# Side-chain swaps in a nanobody against a DUF2141 protein

The target is a DUF2141 domain-containing protein from Cytophagales.

Target sequence: MSFSNIVILAQTENLSIEIKEINSTSGKIHISIYSLQNKFLSLTDTFRFKAFNPSNSLERISFSVPPGKYAVATYHDLDDDGKMDKNLLGIPKEPYGFSNNFKLKLSAPKFEDCQIEVKENQTHRIEIFLQNY

Starting nanobody, numbered sequentially along the chain: QVQLQESGGGLVQAGGSLRLSCAASGSTYSIDRMGWYRQAPGKEREFVAAISISLSAKYADSVKGRFTISRDNAKNTVYLQMNSLKPEDTAVYYCAVRNVFSGGKEYWGQGTQVTVSS

All structures and binding effects here are computed predictions, not measurements.

## F101→R

The first candidate puts arginine at the binder's F101, in CDR3. The original ring nestles among target residues L41, L43, A73, T74, Y75 and F98.

The F101→R change seems to hurt predicted binding badly, so the starting sequence remains the working design. No reliable binding pose emerges, probably because a charged group is costly to bury in such a hydrophobic pocket.

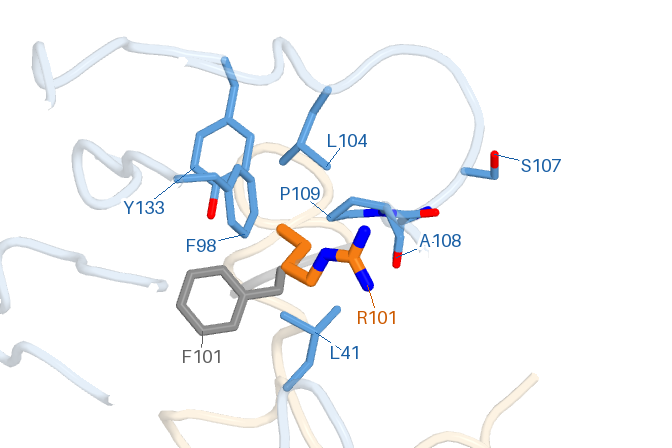
F101→R overlaid on the earlier pose, with the old side chain gray, the new one orange, and target residues including L41, F98 and Y133 blue. Only one of the repeated predictions is pictured each time, with dashes for its possible hydrogen bonds; the text goes by what most predictions agree on, which may be fewer bonds.

## Y29→I and V100→M

In CDR1, Y29 rests against the target's K39 and S42 and shares a backbone hydrogen bond with L43. In CDR3, V100 touches target L43 and Y75.

With both swaps in place, the target is predicted to be engaged less well than by the working design, and neither is kept. I29 retains the packing but loses the hydrogen bond, while M100 reaches target Y75, E94 and Y133. Losing the aromatic ring may matter, though either swap could be responsible.

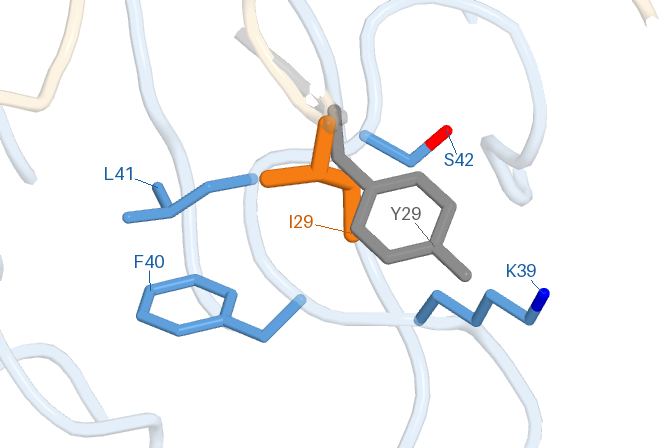
Y29→I beside target K39, F40, L41 and S42.

## S30→L

The binder's S30, in CDR1, hydrogen bonds to the backbone of target L41.

S30→L may render the binder far less potent at binding, according to the prediction, so serine stays. The candidate has no convincing pose. Leucine lacks the hydroxyl and may be too bulky this close to the target's backbone.

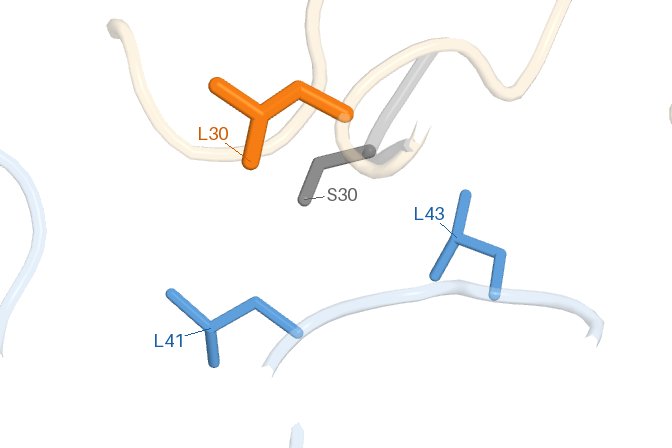
S30→L beside target L41 and L43.

## S30→P and S56→N

Proline now replaces the serine that bonds to target L41. In CDR2, asparagine replaces S56, a hydrogen-bond partner of target D79.

Introduce this pair and what you get is a steep decline in predicted binding, so both are dropped. There is no dependable structure to inspect. Proline could distort CDR1, but its effect cannot be separated from the asparagine's.

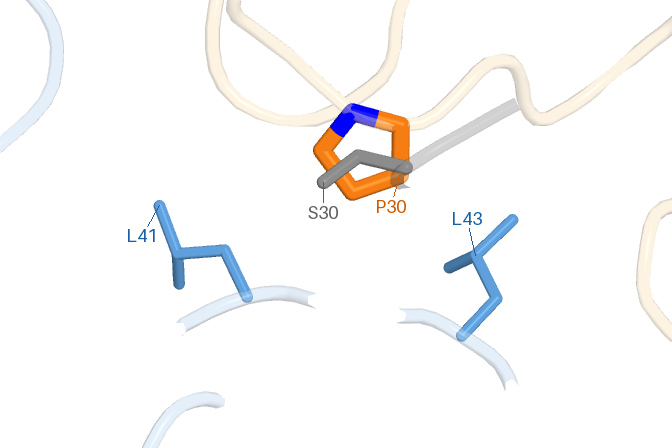
S30→P with target L41 and L43.

## S56→R and F101→L

This candidate changes the binder's S56, which bonds to target D79, and F101, which fills the pocket around target Y75 and F98.

The double change seems to do great harm to predicted binding and is discarded. No pose can be trusted. Leucine is hydrophobic but may fill the pocket less well than a flat ring, and the long arginine could cause trouble of its own.

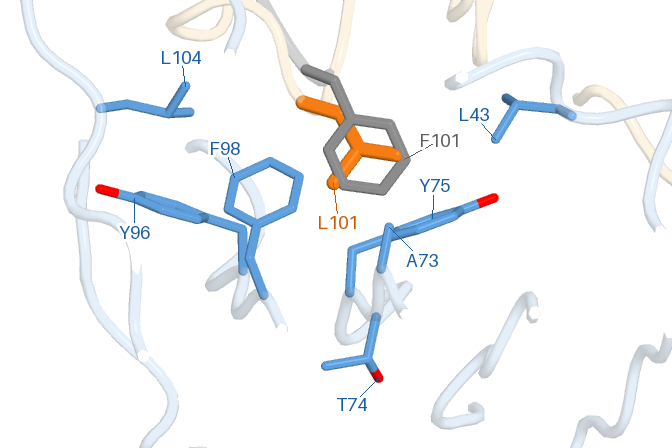
F101→L among target L43, Y75, Y96 and F98.

## G103→Y

G103, in CDR3, only grazes the target's K93, L104 and Y133.

With G103→Y in place, the target is engaged far worse in the prediction, and glycine stays. The binder cannot be placed with confidence. The loop may need glycine's small size or its freedom to adopt unusual backbone angles.

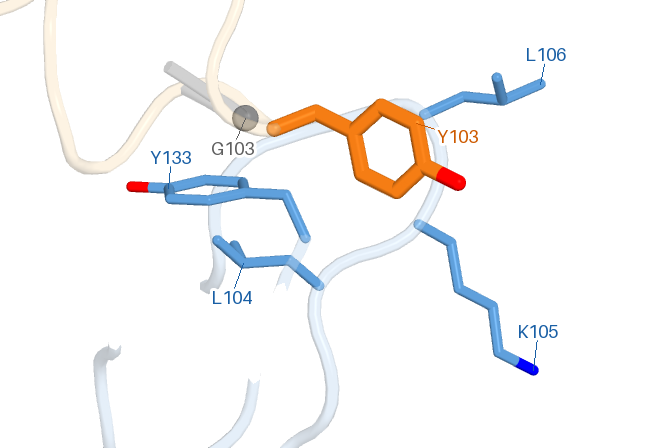
G103→Y near target L104, K105, L106 and Y133.

## G104→T

Next along CDR3, G104 makes only faint contact with target K93 and Y133.

G104→T may leave the binder about as potent as the working design in predicted binding, and it is not adopted. Threonine settles against target K93, while other contacts come and go. This position appears to have room for a small side chain without rewarding it.

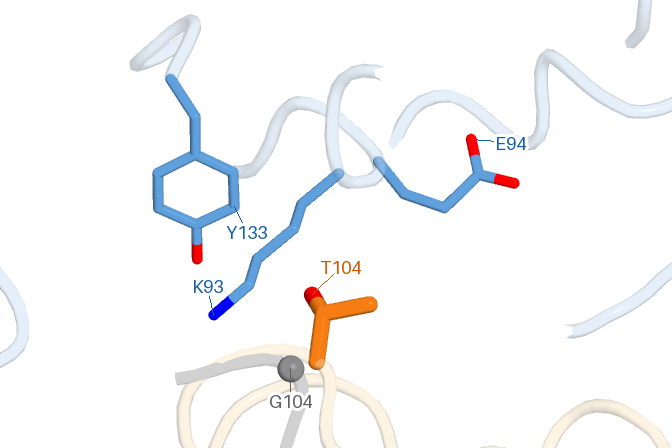
G104→T near target K93, E94 and Y133.

## F101→G

Glycine removes the binder's F101 ring from its seat among target L41, L43, Y75 and their neighbors.

Introduce F101→G and you get a large drop in computed binding, so phenylalanine stays. No credible pose is found. An empty pocket is the likely cause, which suggests that the ring is an anchor.

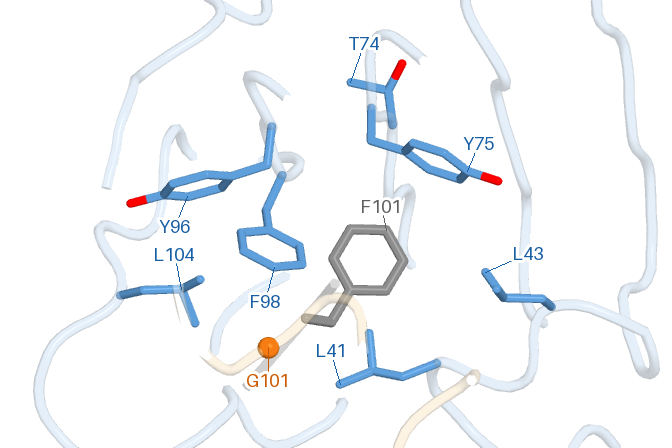
F101→G overlaid on the earlier pose, among target L41, L43, Y75 and F98.

## D32→N and I53→V

D32, in CDR1, holds its negative charge close to the target's negative E94. I53, in CDR2, leans on target L43.

The paired change seems to help predicted binding greatly, and this candidate becomes the working design. N32 hydrogen bonds to target D77 and E94 and lies against Y75, while V53 still touches L43. Elsewhere, the binder's S30 loses its bond to target L41, and R33 its salt bridge to target E94.

Asparagine is shaped much like aspartate, but it is neutral and can donate hydrogen bonds. Turning repulsion into attraction plausibly explains the gain, although neither swap is tested alone.

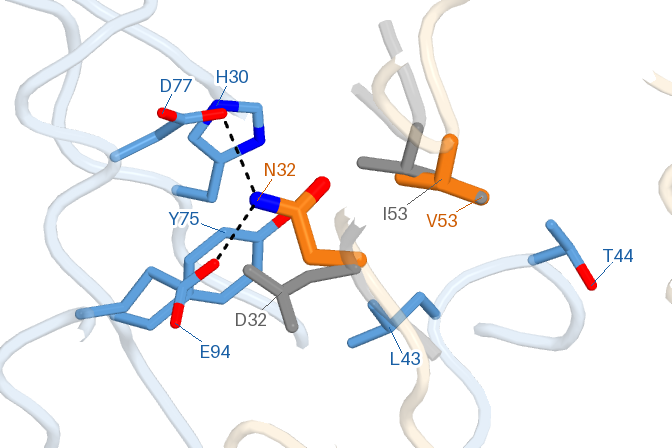
D32→N and I53→V with target L43, Y75, D77 and E94.

## Y29→W

In the updated working design, the binder's Y29 lies against target L41 and A108. Tryptophan offers a larger ring system.

With Y29→W in place, the target is predicted to be engaged better, and the swap joins the working design. W29 spans target K39, L41 and S42 and makes the backbone hydrogen bond with L43. The binder's S30 also regains its bond to L41. The broader ring probably steadies CDR1 against this target loop.

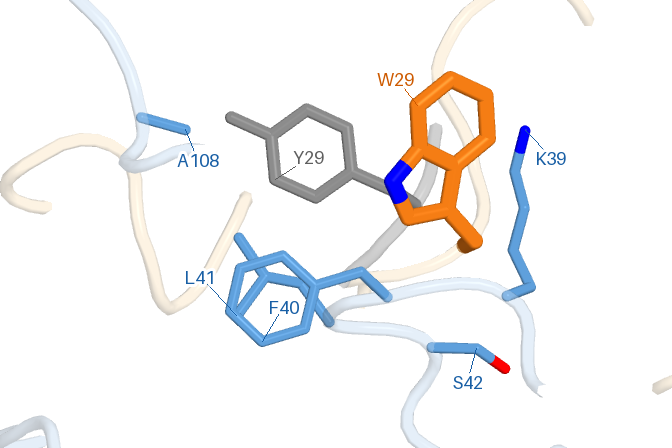
Y29→W beside target K39, L41, S42 and A108.

## F101→Y and G103→F

Both swaps fall in CDR3. F101 occupies its pocket, now also touching target Y96, and the backbone of G103 hydrogen bonds to target Y133.

Together they may render the binder less potent, going by the prediction, and neither is kept. Y101 stays in the pocket and bonds to the backbone of target T74, while F103 meets target L104, K105, L106 and Y133. However, the pose shifts, and the binder's G104 loses its bond to Y133. Added bulk at either site may cost more than the new contacts repay.

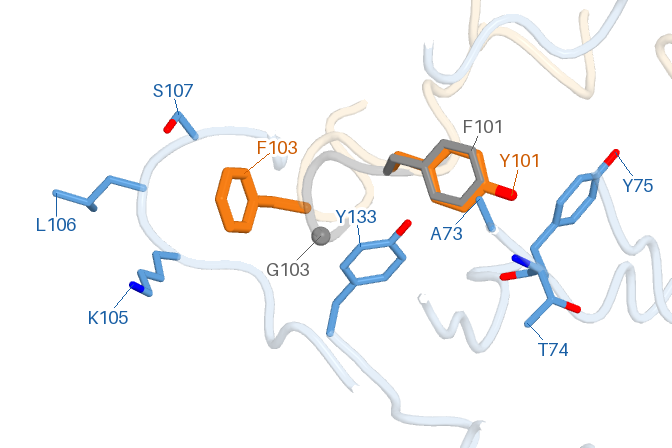
F101→Y and G103→F with target T74, Y75, K105, L106 and Y133.

## W29→D and V100→G

The binder's W29 covers target K39, L41 and S42, while its V100 sits against target Y75 and E94.

Introduce these two smaller residues and the result is a sharp decline in modelled binding, so the working design stands. D29 forms a salt bridge with target K39 but no longer touches L41, and G100 hardly reaches Y75. The binder shifts, and its N32 loses the bond to target D77. Lost packing at one or both sites probably outweighs the new charge pair.

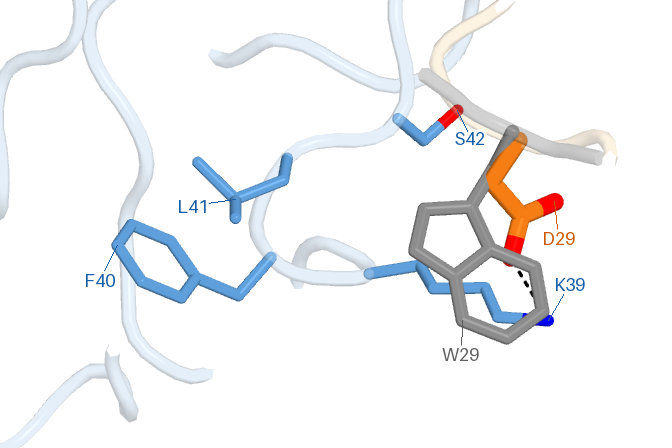
W29→D beside target K39, F40, L41 and S42.

## W29→H and F101→Q

Polar residues replace two binder aromatics: W29, on the target's K39 to S42 stretch, and F101, in the hydrophobic pocket.

The combined change seems to hurt predicted binding severely and is set aside. It yields no reliable pose. Glutamine is probably a poor match for the pocket, and histidine's smaller ring may add to the loss.

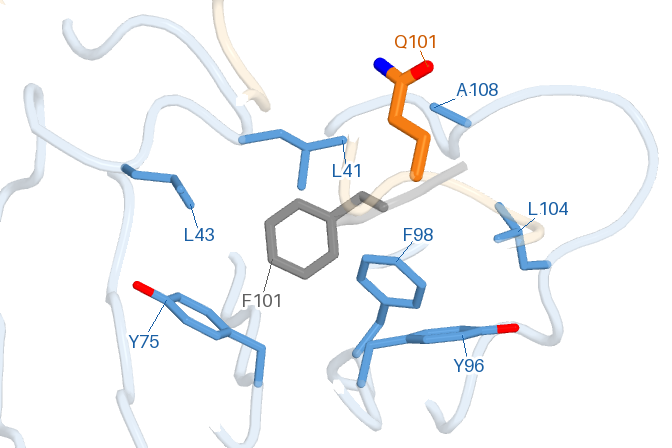
F101→Q overlaid on the earlier pose, among target L41, Y75, Y96 and F98.

## A96→I

A96, at the base of CDR3, just brushes target L88 and L89.

With A96→I in place, the target is expected to be engaged about as well as by the working design, which keeps its alanine. Isoleucine only skims target I91, so it probably adds little useful surface. Nearby contacts rearrange, and the binder's R98 loses its salt bridge to target E94 with no evident net cost.

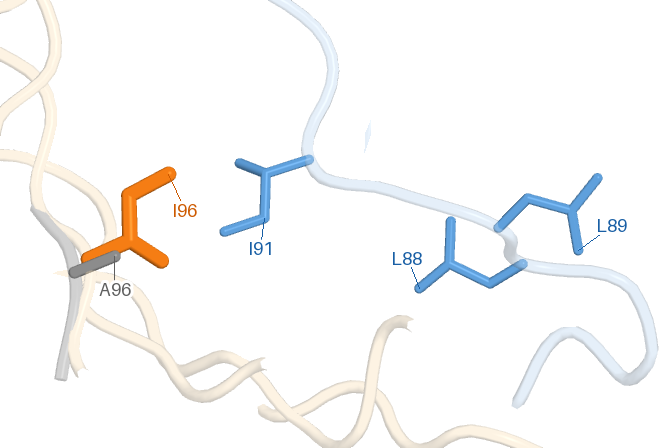
A96→I near target L88, L89 and I91.

## S52→P and R98→L

S52, in CDR2, scarcely contacts target D77. R98, in CDR3, bonds to the backbone of target I91 and P92, lies along K93 and pairs with E94.

These swaps may make the binder far less potent in predicted binding, and both are dropped. P52 remains peripheral, L98 touches only target I91, and the binder's N32 loses its bond to target D77. Losing arginine's polar network is a likely cause, though proline could also disturb CDR2.

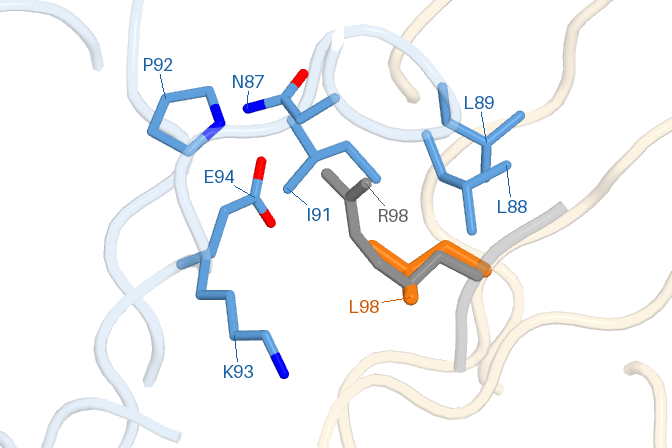
R98→L beside target I91, P92, K93 and E94.

## The final design: Y29→W, D32→N and I53→V

The best design carries these three swaps. It has a confidently modelled interface and is predicted to bind far better than the starting nanobody.

Final sequence: QVQLQESGGGLVQAGGSLRLSCAASGSTWSINRMGWYRQAPGKEREFVAAISVSLSAKYADSVKGRFTISRDNAKNTVYLQMNSLKPEDTAVYYCAVRNVFSGGKEYWGQGTQVTVSS

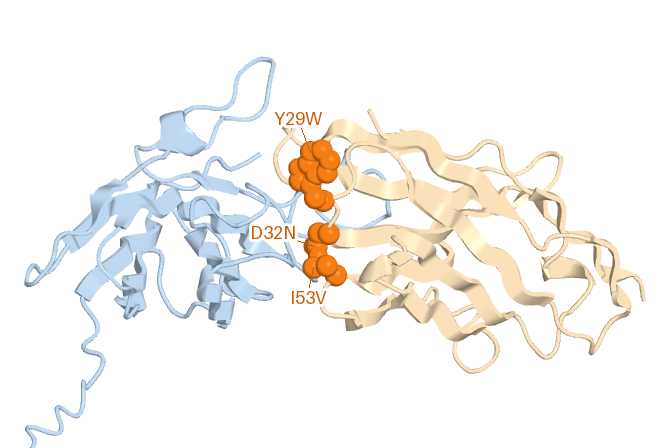
The whole final complex, with the target pale blue, the binder pale orange, and the Y29→W, D32→N and I53→V side chains as orange spheres.

## What this target wants

The predictions favor two aromatic anchors on the binder: phenylalanine at 101 for the hydrophobic pocket, and tryptophan at 29 for the loop around target L41. Facing the target's acidic D77, D79 and E94, they favor hydrogen-bond donors and positive charge, supplied by the binder's N32, R33 and R98. Valines at binder positions 53 and 100 add compact packing, while S30 and G103 appear best left small. The evidence for positions 32, 53, 98 and 100 comes from paired swaps, and that for R33 from contacts alone.

The predictions argue against an acid at binder position 32, a charged or missing side chain at 101, and bulk at 30 or 103. Less directly, they also disfavor shrinking 29, replacing R98 with leucine, and putting proline at 30 or 52.